The starting design is a 117-residue nanobody that sits against the strands and nearby loops of a NIL domain-containing protein from Bacteroidota.

Target sequence: MKLNLLSCDAQRPDRRAIANCIVAISSNISESLSNELTGILLEGDAVEIEIEDKDTASALRALRKLDIDYEIIE

Starting nanobody: QVQLQESGGGLVQPGGSLRLSCAASGSDSIIAQMGWYRQAPGKQRELVAAILRNGTTKYADSVKGRFTISRDNAKNTVYLQMNSLKPEDTAVYYCTARLKGRADLYWGQGTQVTVSS

The nanobody's CDR3 loop follows a target strand, with backbone hydrogen bonds from G101 to target D69 and from A103 to target E71. Binder K100 rests on D69, while R98 reaches target L6, S7 and D69. In CDR2, L52 leans on target S7, N54 hydrogen-bonds to the backbone of C8 and A10, and K58 pairs with D45.

All structures and binding changes here are computed, and none has been checked by experiment. Numbering runs sequentially along each chain rather than by an antibody scheme, and mutations are always in the binder.

## Trial 1: G101S+R102S+A103P

G101 and A103 bond to the target strand, while R102 grazes target L6 and E71. Does G101S+R102S+A103P lose affinity? Yes, the predicted loss is large, and no reliable pose emerges. Proline lacks a backbone NH and may disrupt the strand contacts, though its effect is not isolated.

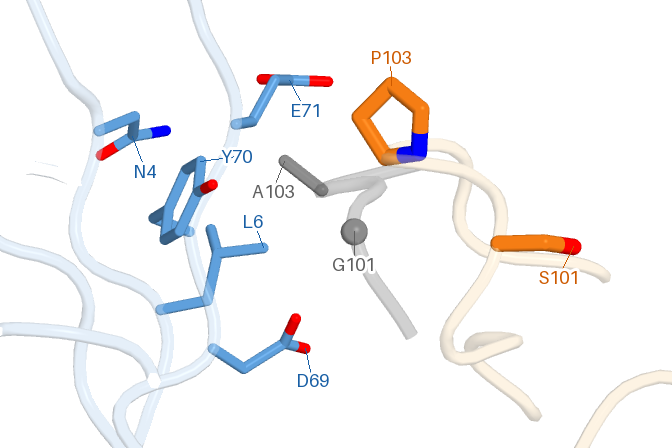
A103P and G101S are laid onto the earlier pose near target D69 and E71, with old side chains gray, new ones orange and target residues blue. Here and below, any dashes link polar atoms that lie close in one sampled model; a bond that most other predictions lack is treated as absent in the text.

## Trial 2: R102Y

R102 only skims target L6 and E71. Would R102Y tighten or loosen the grip? Neither, by prediction. Tyrosine skims the same residues, and the starting design stays.

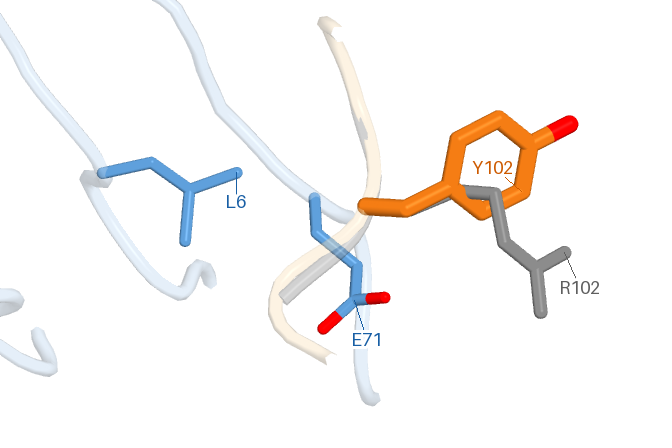
R102Y is shown beside target L6 and E71.

## Trial 3: A103L

Assume A103L replaces the alanine bonded to target E71. Is binding predicted to drop? No, it stays about level. The backbone bond goes, but leucine rests on target L6 and binder K100 gains a salt bridge to D69, perhaps an even trade. The mutation is not kept.

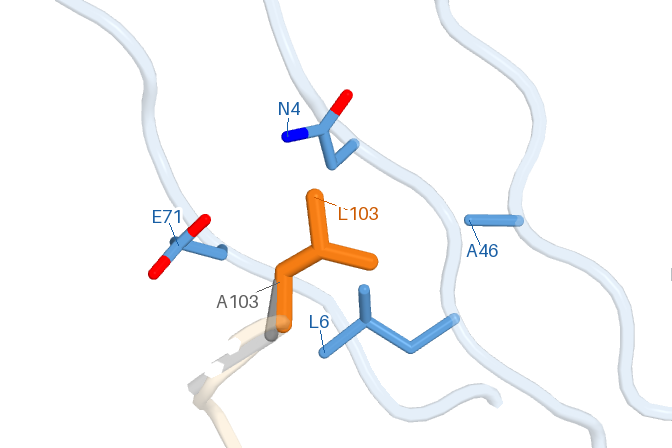
A103L is shown with target N4, L6 and E71.

## Trial 4: R98S+L99W+A103L

R98 lies on target L6, hydrogen-bonds to S7 and pairs with D69. Binder L99 brushes D69, and A103 bonds to E71. Which way does R98S+L99W+A103L move binding? Sharply downward in the prediction, leaving no dependable pose. A103L alone is tolerated, so suspicion falls on the other mutations.

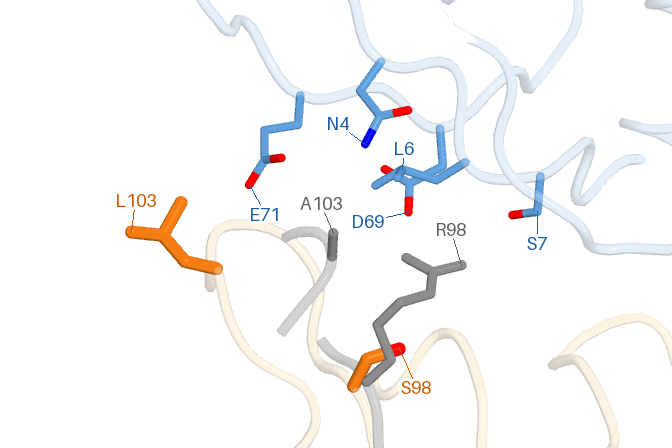
A103L and R98S are laid onto the earlier pose near target L6, S7 and D69.

## Trial 5: Q33R+R102D+A103M

Q33 grazes target G44, R102 grazes L6 and E71, and A103 bonds to E71. Which binds more tightly, Q33R+R102D+A103M or the best design so far? The latter, by a wide predicted margin. The variant cannot be placed confidently; repulsion between the new aspartate and target E71 is one possible cause.

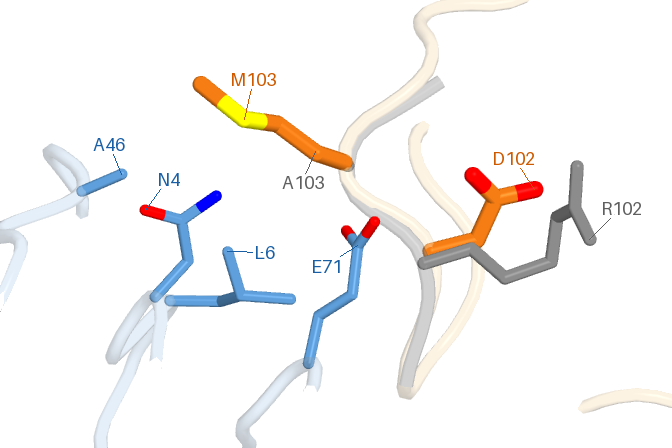
A103M and R102D are shown near target L6 and E71.

## Trial 6: R98L+L99F+A103Y

R98, L99 and A103 together span target L6, S7, D69 and E71. Does R98L+L99F+A103Y hold on as well as before? No, its predicted hold is far weaker and its pose uncertain. These largely hydrophobic replacements probably cannot supply the polar contacts of R98.

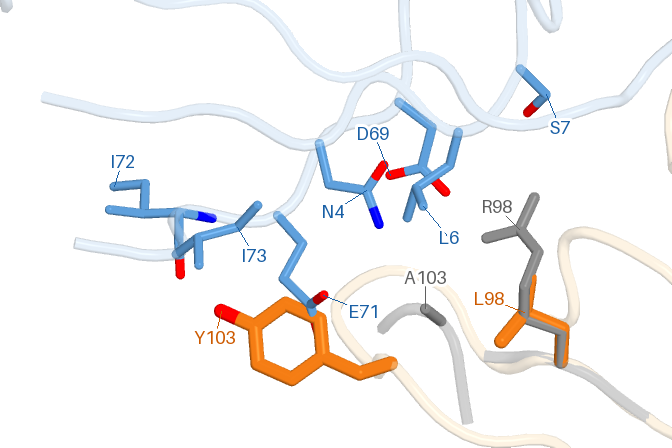
A103Y and R98L are laid onto the earlier pose near target L6, D69 and E71.

## Trial 7: G101S

G101 bonds through its backbone to target D69. Does G101S lose affinity? No, predicted affinity is preserved. Serine retains that bond and adds another to D69, without a clear benefit, so glycine stays.

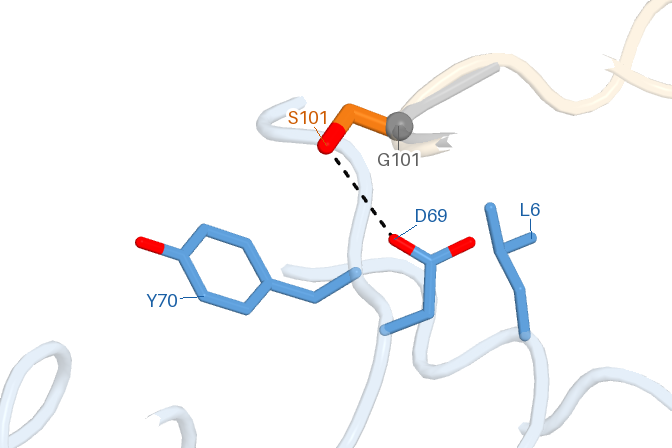
G101S is shown beside target D69 and Y70.

## Trial 8: Q33K

Q33, in CDR1, just reaches target G44. Would Q33K tighten or loosen the grip? It is predicted to tighten it. Lysine hydrogen-bonds to the G44 backbone and forms a salt bridge with target D45, so its long, positive side chain seems to suit this acidic loop. Q33K is carried forward.

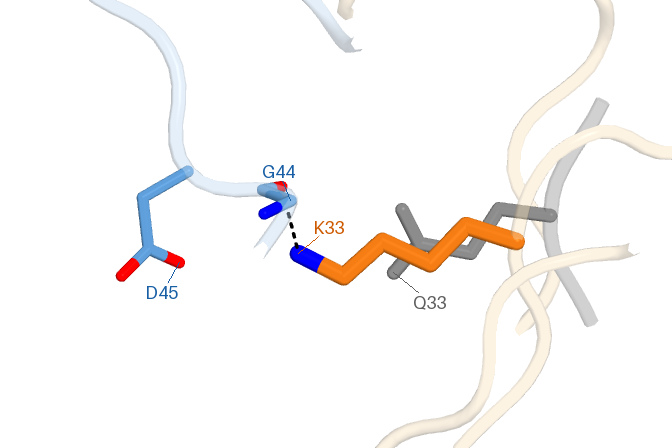
Q33K is shown with target G44 and D45.

## Trial 9: A32G

Suppose A32G trims the alanine that grazes target D69. Is binding predicted to drop? No, it rises, and A32G joins Q33K in the best design so far.

Glycine makes no lasting contact itself. Binder R98 trades its bonds with target S7 and D69 for hydrogen bonds to the backbone of L6 and G44, and binder R102 gains a salt bridge to E71. The benefit may come indirectly, from the loops settling differently.

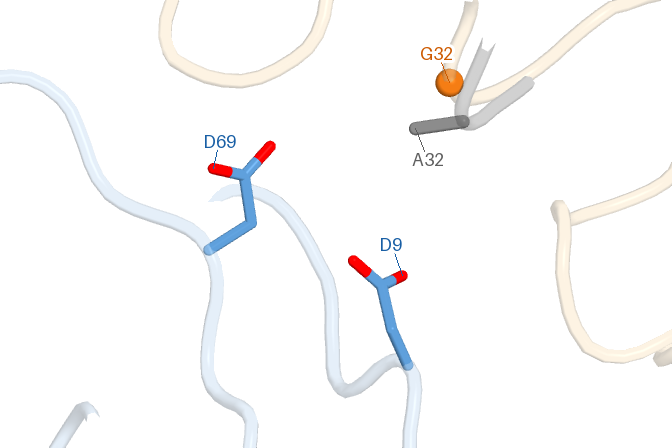
A32G is shown near target D9 and D69.

## Trial 10: L52S+L99H+R102Y

L52 now rests on target G44, L99 brushes D69, and R102 pairs with E71. Which way does L52S+L99H+R102Y shift binding? Steeply downward, by prediction, with no trustworthy pose. Losing the packing of L52 could contribute, but the mutations cannot be separated here.

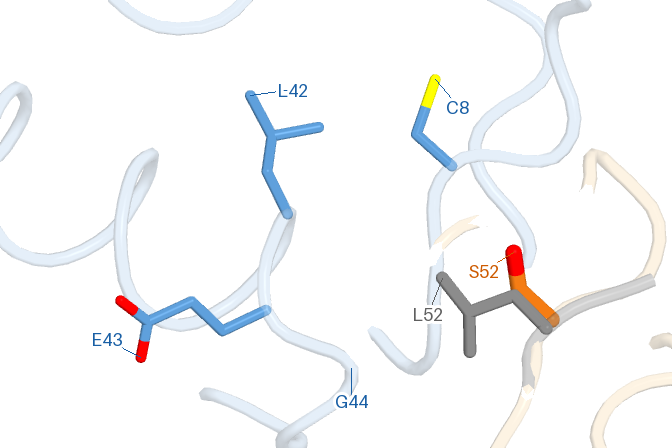
L52S is shown near target C8, E43 and G44.

## Trial 11: R98H

R98 lies against target L6 and bonds to the backbone of L6 and G44. Which binds more tightly, R98H or the best design so far? The existing design is predicted to bind far better. Histidine keeps no steady contact, and salt bridges from binder K33, K58 and R102 to target D45, E43 and E71 disappear. Arginine's reach appears to steady the wider interface.

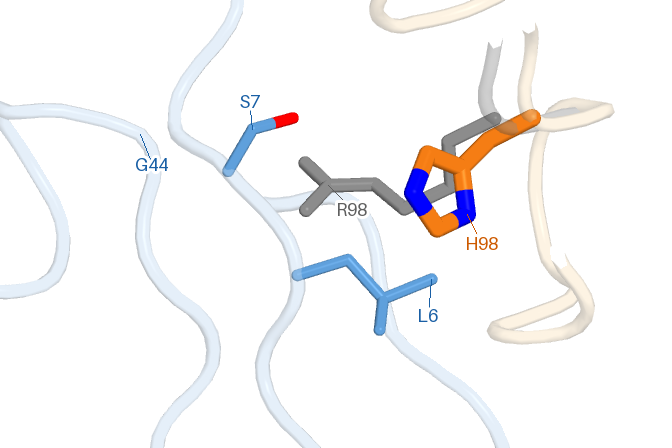
R98H is shown with target L6, S7 and G44.

## Trial 12: R102Y

R102 now has a salt bridge to target E71. Does R102Y still hold on as well? Yes, about as well in the prediction. Tyrosine only brushes target L6 and E71, suggesting the bridge is dispensable. The best design so far is unchanged.

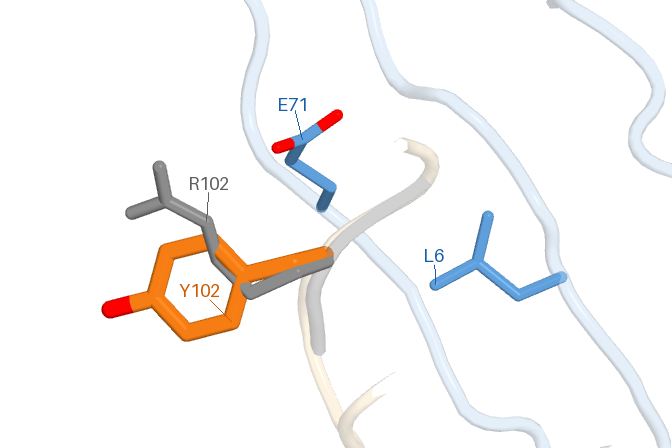
R102Y is shown next to target L6 and E71.

## Trial 13: L99K

L99 has only glancing contact with target D69. Does L99K lose affinity? No, computed affinity is about the same. Lysine stays just as peripheral and is not kept, hinting that added charge does little without a close partner.

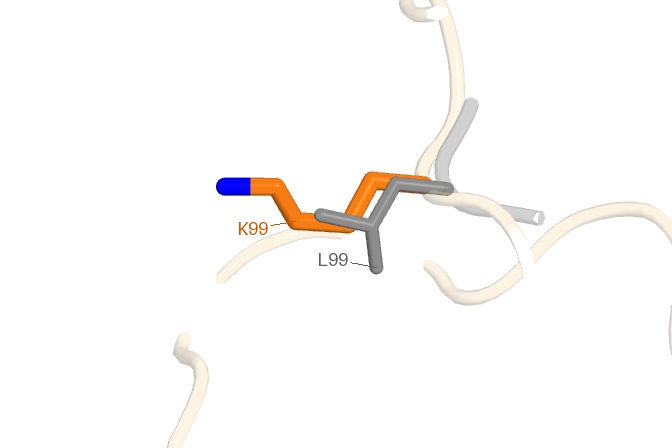
L99K is shown with no target residue close enough to draw.

## Trial 14: R98H+G101I+R102K

R98 bonds to target L6 and G44, G101 to D69, and R102 to E71. Would R98H+G101I+R102K tighten or loosen the grip? It is predicted to loosen it greatly, leaving the pose unresolved. R98H is damaging alone and could account for this.

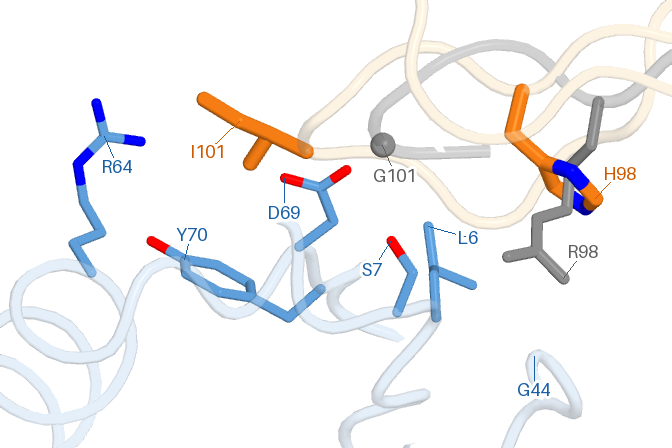
G101I and R98H are shown near target L6, G44 and D69.

## Trial 15: L52F+G101P+R102Y

Assume L52F+G101P+R102Y replaces the residues contacting target G44, D69 and E71, respectively. Is binding predicted to drop? Yes, severely, and no convincing pose remains. Since R102Y alone is tolerated, the likelier causes are phenylalanine's bulk or proline's constraint on the backbone.

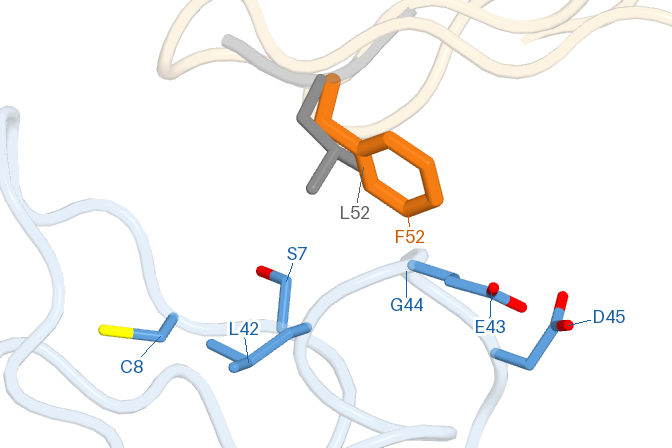
L52F is laid onto the earlier pose near target S7 and G44.

## Trial 16: R98Q

R98 links target L6 and G44. In which direction does R98Q take binding? Far downward, by prediction. Like histidine, glutamine makes no stable contact, and the same salt bridges vanish. A shorter, neutral hydrogen-bond donor apparently cannot replace arginine.

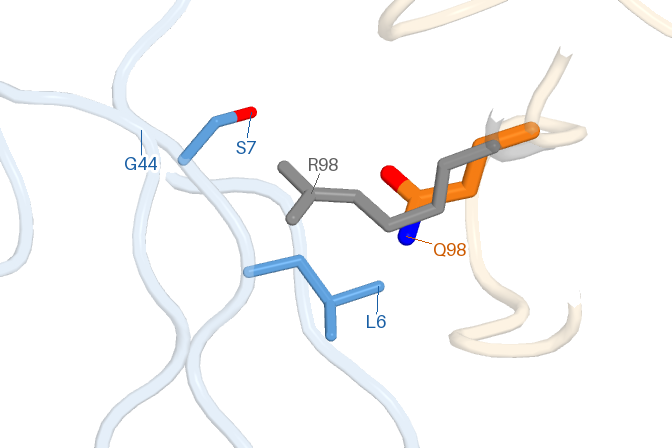
R98Q is shown with target L6, S7 and G44.

## Trial 17: G32M+R102Y+D104R

Binder G32 and D104 have no steady target contact, while R102 pairs with target E71. Which binds more tightly, G32M+R102Y+D104R or the best design so far? The variant is predicted to, and its mutations are kept.

Methionine settles against target D9 and D69. Binder R53 gains a salt bridge to D9, and R98 regains its hydrogen bond to S7. Y102 only grazes the target, and R104 makes no lasting contact, though its charge may suit the acidic surface. Methionine's packing is a plausible contributor, but no trial isolates it.

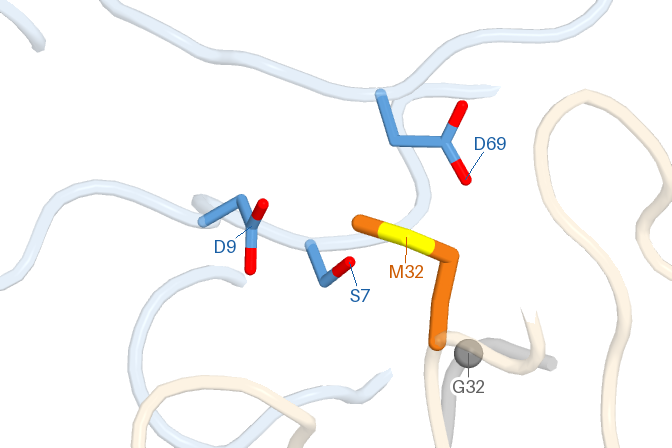
G32M is shown with target S7, D9 and D69.

## What this target wants

The best design overall comes from trial 17. It carries A32M+Q33K+R102Y+D104R relative to the start and is predicted to bind far better, with a confidently modelled interface.

Final nanobody: QVQLQESGGGLVQPGGSLRLSCAASGSDSIIMKMGWYRQAPGKQRELVAAILRNGTTKYADSVKGRFTISRDNAKNTVYLQMNSLKPEDTAVYYCTARLKGYARLYWGQGTQVTVSS

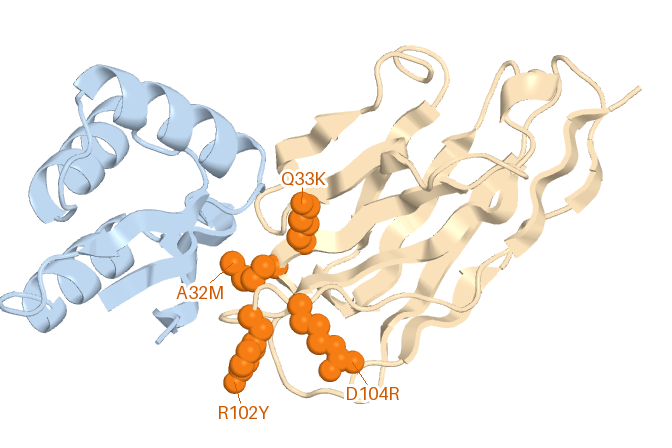
The final complex shows the target in pale blue, the binder in pale orange and side chains that differ from the start as orange spheres.

The predictions favor arginine at binder position 98, against target L6 and S7; every variant replacing it fares far worse. Around it, they favor positive side chains that reach acidic partners: K33 to target D45, R53 to D9, and K58 to E43 and D45. Binder L52 and M32 supply packing, although glycine at 32 also improves on alanine. N54 bonds to the target backbone, and position 101, as glycine or serine, offers its own backbone to target D69.

Positions 99, 102 and 103 tolerate the single mutations tried. Proline at 101 or 103, aspartate at 102 and replacements for L52 look best avoided, though that evidence comes only from combined mutations.